The target is a bacterial DUF1330 domain-containing protein. Its binding site is built mostly from loops and strands, with a short stretch of helix, and the binder was a nanobody of 122 residues.

Target sequence: MSKGYWIARVDVHDADGYPAYVETAKPAFERFGANFLARGGKTDAIEGPGRARNVIIEFPSFQHAVDCYNSPEYQEAVKIRQKVADGEIVIVEGI

Starting nanobody: QVQLQESGGGLVQPGGSLRLSCAASGFTFRNYSMYWVRQAPEKGLEWVSTIFKIGGRTYYKDSVKGRFTVSRDNAKNTLYLQMNSLKPEDAAQYYCARERPGIYPSVENLYRGQGTQVTVSS

Co-folded model of the target and the binder:
């Protein structure tokens, strides 16, 4: 079965509030089998504007990745994240 | 080696102004969003302001919005904080800061300089 992935590009503006998002999101990632492949490491934005924090998360399937985002636990974390950071999440199926 | 050197602190009266500067070296300054954080005596670090890289959107803690202005000069590798209408509660050690790779941004996790002291007293 093909894996599912979150590709997230994030600029964190409220450094006081961002840790609460991280802690609130943790149970959802644990429940749906998230495996972080990149998590805010060294970044070089080669073309286009880019964002400072880049995250790649692998899930057991595309549906696991979708279900994680839509879970009650993660949706509580979304409320926090949207106040303290700007960015986008794209969910993709692997080969 | 990331180096951040703050300057421009001092003693001012309530209602006064100061302009802080931060000289950055050891990294490609224009590629990073930058932060100001502060710490009052016997208090934790507190986020004050953020300026994103090229195109520079700015964000402020509510208590300083309208009084403080963050800016940057990428040609000079310098971050600034213009502080107007200073209040006693703004007195703190002010730090210029940059995100640290491999860990999420929080006031505790940022690379900080040595800081510059702002004192507000009548």
């Amino acid at each position: 079965m093909s894996k599912g992935y979150w590709i997230a590009r994030v600029d964190v503006h409220d450094a006081d509030g961002y840790p609460a998002y991280v802690e609130t999101a943790k149970p959802a990632f644990e429940r749906f089998g998230a495996n972080f492949l990149a998590r805010g490491g060294k970044t070089d934005a080669i073309e286009g504007p880019g964002r400072a924090r880049n995250v790649i998360i692998e899930f057991p399937s595309f549906q696991h990745a979708v279900d994680c985002y839509n879970s009650p636990e993660y949706q509580e974390a979304v409320k926090i994240r949207q106040k303290v950071a700007d960015g986008e999440i794209v969910i993709v199926e692997g080969i | 080696q990331v180096q951040l050197q703050e300057s421009g602190g001092g003693l001012v009266q309530p209602g006064g102004s100061l302009r802080l500067s931060c000289a950055a070296s050891g990294f490609t300054f224009r590629n990073y969003s930058m932060y100001w954080v502060r710490q009052a005596p016997e208090k934790g670090l507190e986020w004050v302001s953020t300026i994103f890289k090229i195109g520079g959107r700015t964000y402020y803690k509510d208590s300083v919005k309208g009084r403080f202005t963050v800016s940057r000069d990428n040609a000079k590798n310098t971050l600034y904080l213009q502080m107007n209408s200073l209040k006693p509660e703004d007195a703190a050690q002010y730090y210029c800061a940059r995100e640290r790779p491999g860990i999420y941004p929080s006031v505790e996790n940022l690379y900080r300089g040595q800081g510059t002291q702002v004192t507000v007293s009548s």

All structures were computed rather than measured, as was every verdict on whether a mutation strengthened binding, weakened it or left it alone. Residues are numbered sequentially along each chain, not by an antibody scheme.

In the starting model, the nanobody's Y35, W47, T50, F52 and Y59 gathered around target residues D11 to D16, while its R57 and Y59 reached target D86. CDR3 lay against the target helix at Y18 and P19 and made backbone hydrogen bonds to target A15 and G40.

The first step, T50N+Y59T in CDR2, made computed binding go down. Both original residues had rested against target H13, with T50 hydrogen bonding to its backbone and Y59 to target D86. The variant could not be placed reliably, so its contacts are unknown, though disturbed packing around H13 is a plausible cause. The starting design was kept.

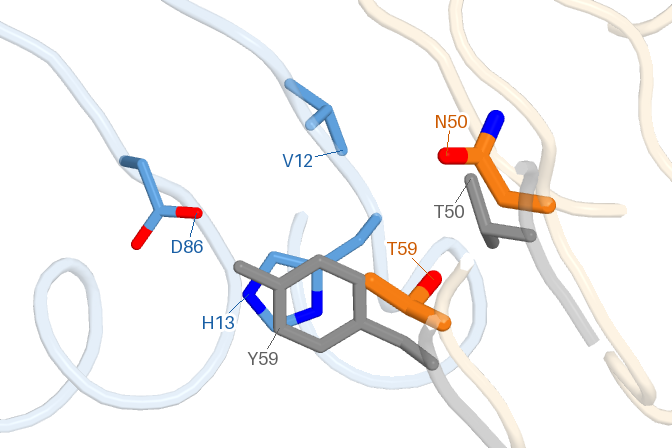
T50N+Y59T is shown near target V12, H13 and D86, with old side chains in gray, new ones in orange and target residues in blue. In every panel, a dashed line is a polar contact in that particular model; some don't hold up in repeat predictions, and the text doesn't count them.

G102Y, in CDR3, left predicted affinity about the same. The tyrosine preserved glycine's backbone hydrogen bond to target G40 and added contact with target G41. There was evidently room for a ring, but the extra contact brought no clear benefit, and the mutation was not carried forward.

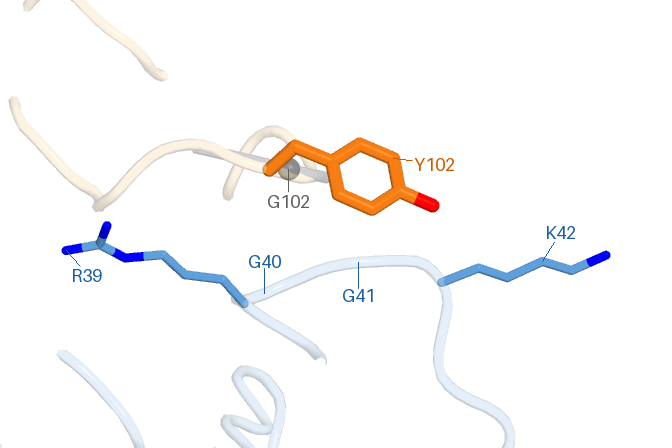
G102Y is shown beside target R39, G40, G41 and K42.

With F52E+R57K in CDR2, computed binding was essentially unchanged. F52 had covered target D11, V12 and H13, whereas glutamate lay against D11 alone and brought a negative charge close to both D11 and D86. K57 retained the salt bridge to target D86 without arginine's close approach to the positively charged target R51. A cost and a benefit may have cancelled, and the pair was set aside.

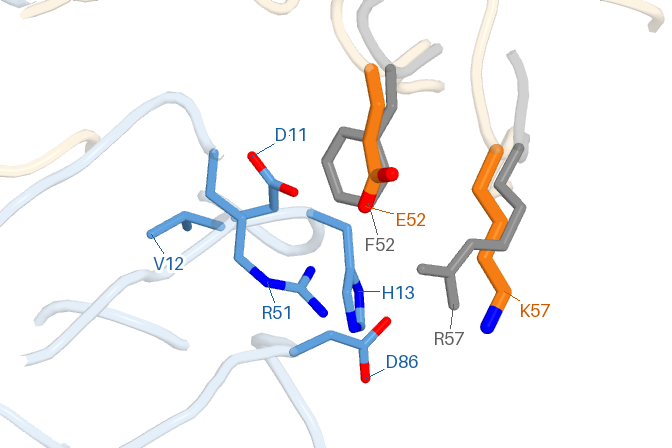
F52E+R57K is shown with target D11, V12, H13, R51 and D86.

P105F, in CDR3, made predicted affinity rise. Proline had touched target V12 and Y18, and phenylalanine kept both while extending to target A15 and R53. The larger nonpolar ring probably filled this patch more completely. Nearby, the backbone of binder G102 gained a hydrogen bond to target R53, although binder Y104 lost its contacts with the helix. This variant became the best design so far.

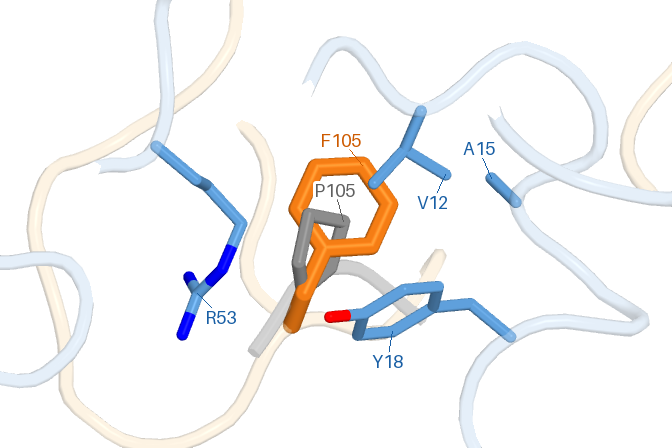
P105F is shown among target V12, A15, Y18 and R53.

Adding F105Y+S106E to that design sent computed binding sharply down. F105 had occupied the patch at target V12 and Y18, while S106 only grazed target A15 and P19. No dependable model of the new complex emerged. The hydroxyl may have been hard to bury, or the glutamate too bulky for its place, but the step could not separate these explanations. Neither mutation was kept.

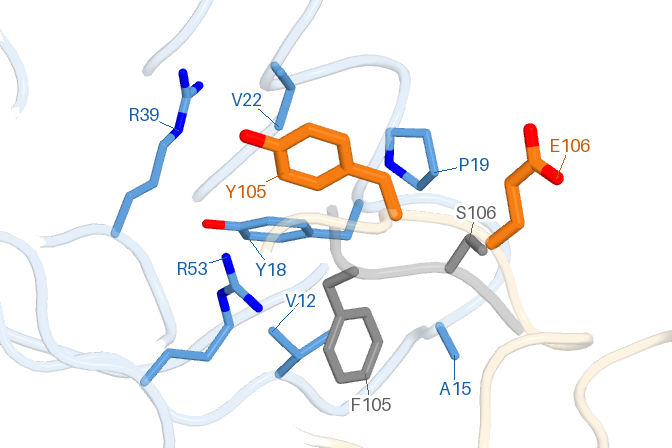
F105Y+S106E is overlaid on the earlier design's pose, near target V12, A15, Y18, P19 and R53.

The nanobody carrying S33N+R57K was predicted to bind more tightly. In CDR1, S33 had made no lasting contact, whereas the longer asparagine formed a hydrogen bond to target D11. An amide suits an acidic neighbour because it can donate a hydrogen bond without adding charge. In CDR2, lysine maintained arginine's salt bridge to target D86. This step alone could not divide the credit, and both mutations joined P105F in the best design so far.

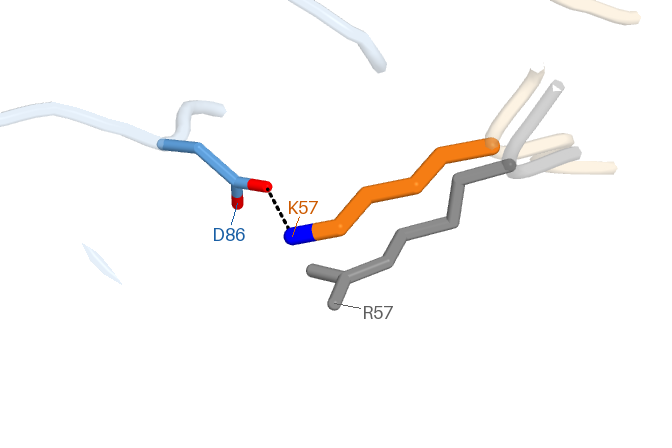
R57K is shown next to target D86.

After F52Y+Y59F in CDR2, computed binding went up. Y52 still lay against target D11, H13 and D86, and it added hydrogen bonds to the D11 backbone and to D86. F59 stayed against target H13 but gave up its own bond to D86. In effect, a hydroxyl moved from one ring to the other, where it seems to have been better used. Binder I103 also gained contacts with target R39 and R53. The pair was carried forward into the best design so far.

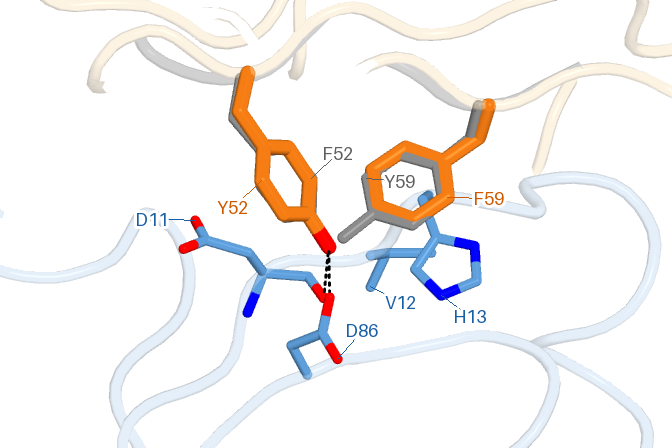
F52Y+Y59F is shown with target D11, V12, H13 and D86.

S106M, in CDR3, caused a large fall in predicted affinity and was discarded. Serine had only brushed target A15 and P19, and the methionine variant had no reliable binding pose. Such light contacts do not explain the loss, though the position may lack room for a long side chain. That would also fit the earlier result with glutamate there.

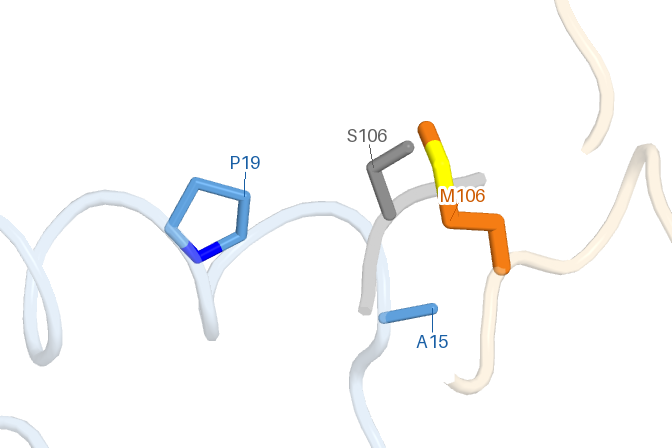
S106M is shown near target A15 and P19.

With Y52E+K53S in CDR2, the nanobody was predicted to bind far more weakly. Glutamate lost the tyrosine's hydrogen bonds and its contact with target H13, and sat close to the like charges of target D11 and D86. Serine lost the lysine's hydrogen bond to the backbone of target P49. Since glutamate at position 52 had been tolerated alongside R57K, repulsion alone is an incomplete explanation: here it displaced a better-connected residue and came with a different partner mutation. The pair was dropped.

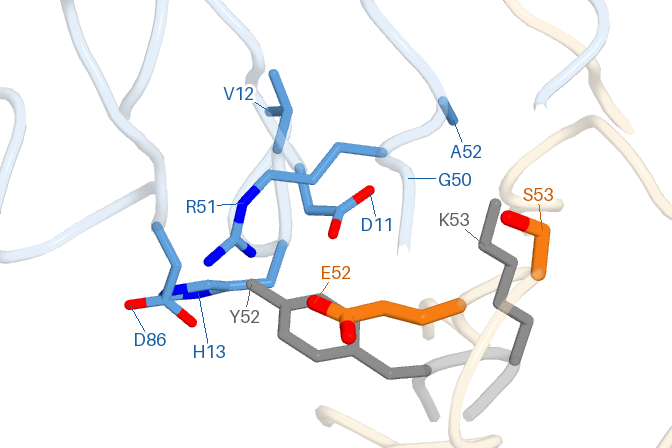
Y52E+K53S is shown with target D11, H13, G50, R51, A52 and D86.

Computed binding went down steeply with N33G in CDR1. Glycine has no side chain to reach target D11, so that hydrogen bond disappeared, and binder F105 also lost contact with target R53. This single mutation showed that the asparagine mattered in the model, whether through its hydrogen bond or because glycine loosened the loop. N33 stayed.

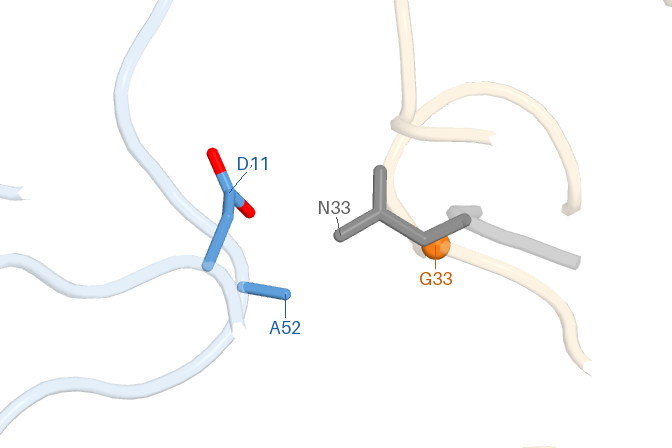
N33G is shown beside target D11 and A52.

Y52G+V107I, spanning CDR2 and CDR3, made predicted affinity fall a long way. Glycine removed the ring and hydroxyl that had engaged target D11, H13 and D86, while isoleucine enlarged a residue in only faint contact with target A15 and D16. The lost tyrosine is an obvious suspect, but the variant's pose was too uncertain to read, and isoleucine may have contributed. Neither was retained.

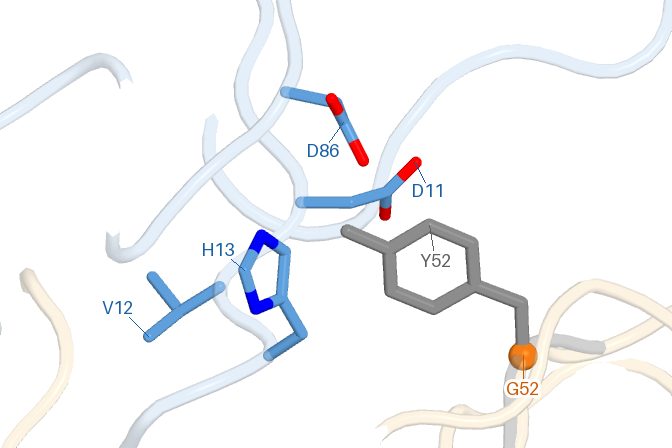
Y52G is overlaid on the earlier design's pose, with target D11, V12, H13 and D86.

The CDR3 pair E99D+F105P lowered computed binding. E99 had lain against target R53 and formed a salt bridge with it. Aspartate, with the same charge but one carbon less, lost both interactions. Proline again touched only target V12 and Y18, giving up A15 and R53. Shorter reach at both positions is a likely explanation, and the best design so far kept E99 and F105.

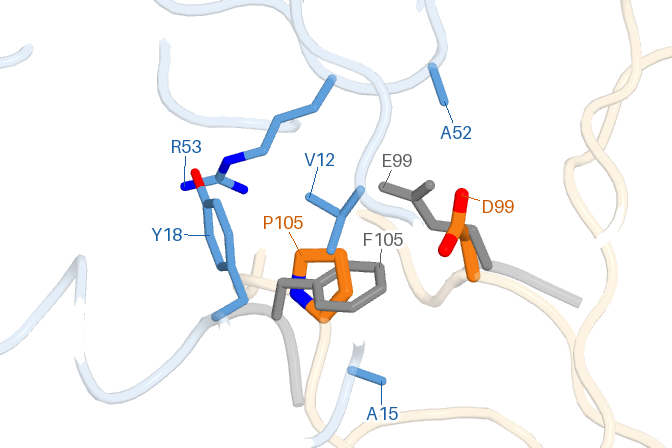
E99D+F105P is shown with target V12, A15, Y18, A52 and R53.

The variant N33D+E99T, altered in CDR1 and CDR3, was predicted to bind much more weakly and was not kept. It gave no trustworthy pose, so only the old contacts offer clues. Aspartate would put a negative charge where N33 had hydrogen bonded to the acidic target D11, and neutral threonine could not replace the salt bridge from E99 to target R53.

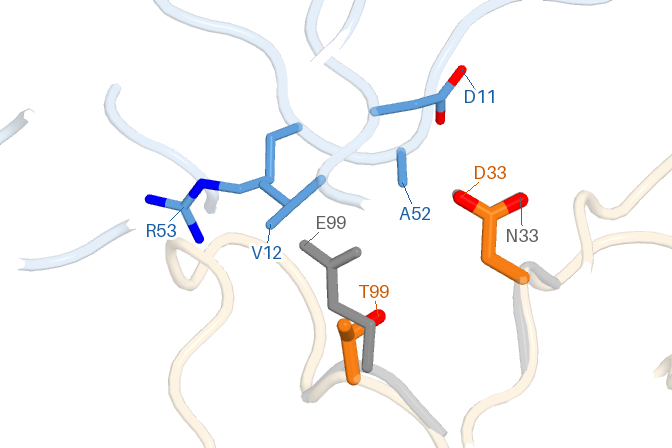
N33D+E99T is overlaid on the earlier design's pose, near target D11, V12, A52 and R53.

Predicted affinity fell heavily with V107Y in CDR3. Valine had made only glancing contact with target A15 and D16, and the tyrosine variant could not be positioned with any certainty. The contacts leave the cause open, although a large ring might crowd the target loop or reshape CDR3. Valine was retained.

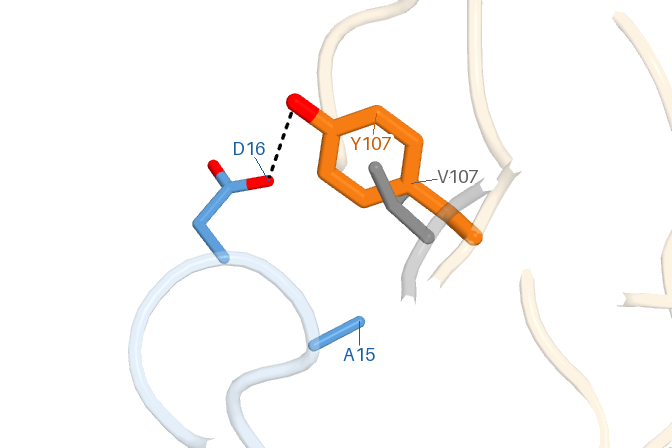
V107Y is shown beside target A15 and D16.

With Y52L+F59Y in CDR2, computed binding went down. Leucine touched only target D11, losing the tyrosine's hydrogen bonds and its contacts with target H13 and D86, and some CDR3 contacts with target R39 and R53 vanished too. Y59 regained its hydrogen bond to target D86, which apparently could not compensate. The pair was left behind.

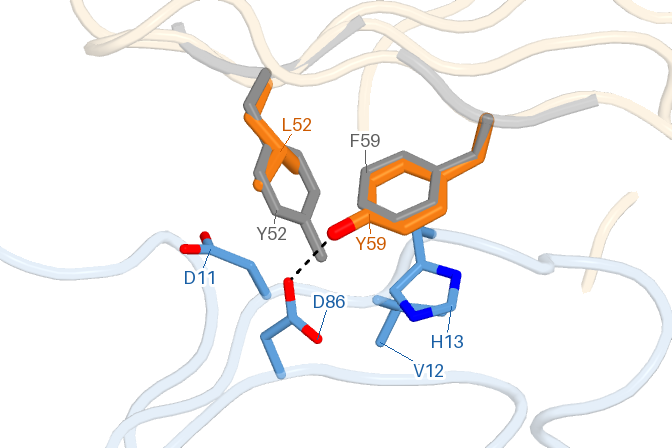
Y52L+F59Y is shown with target D11, V12, H13 and D86.

F59Y+I103V, in CDR2 and CDR3, held predicted affinity roughly level and was not adopted. Y59 remained against target H13 and added the bond to target D86. Valine lost isoleucine's contact with target R39 and its backbone hydrogen bond to target R53, while binder Y104 returned to the helix. Gains and losses may have balanced. Because F59Y was tolerated here, leucine looks the likelier cause of the preceding decline.

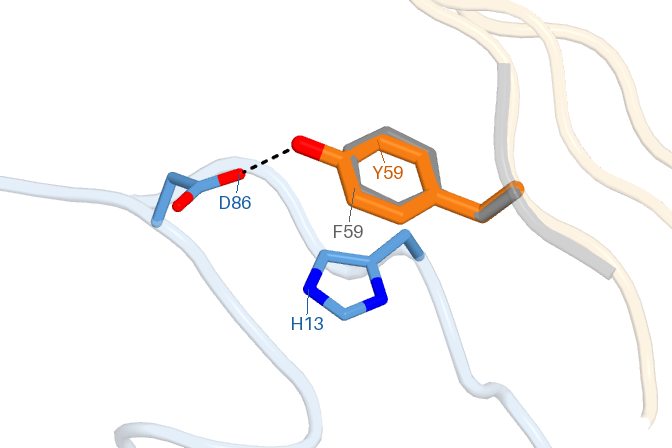
F59Y is shown near target H13 and D86.

The best design overall carried S33N+F52Y+R57K+Y59F+P105F. It was predicted to bind far more tightly than the starting nanobody, and its interface was modelled with confidence.

Final nanobody: QVQLQESGGGLVQPGGSLRLSCAASGFTFRNYNMYWVRQAPEKGLEWVSTIYKIGGKTFYKDSVKGRFTVSRDNAKNTLYLQMNSLKPEDAAQYYCARERPGIYFSVENLYRGQGTQVTVSS

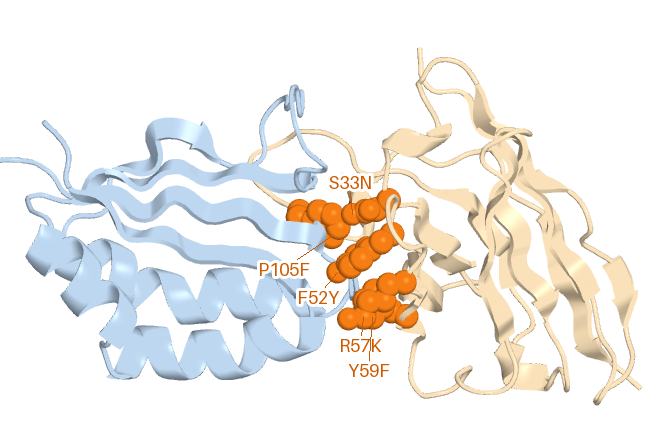
The whole final complex is shown with the target in pale blue, the binder in pale orange and the side chains that differ from the start as orange spheres.

Against this target, the predictions favor a binder that surrounds target H13 with aromatic rings and offers hydrogen bond donors to the acidic D11 and D86. On the nanobody, that means tyrosine at 52, asparagine at 33 and either phenylalanine or tyrosine at 59, with Y35, W47 and T50 holding the backbone of target V12 and H13. In CDR3, they favor phenylalanine at 105 to cover target V12, A15, Y18 and R53, and probably a glutamate at 99, long enough to pair with that arginine. The backbone at binder positions 102 and 103 supplies further hydrogen bonds, and the side chains there appear more forgiving.

The predictions argue against glycine at binder position 33 and against bulky replacements for S106 and V107, however little those two seem to touch the target. Paired mutations also suggest, less firmly, avoiding an acid at 33, a shorter residue at 99, the loss of the tyrosine ring at 52, and replacing T50 and the ring at 59 together.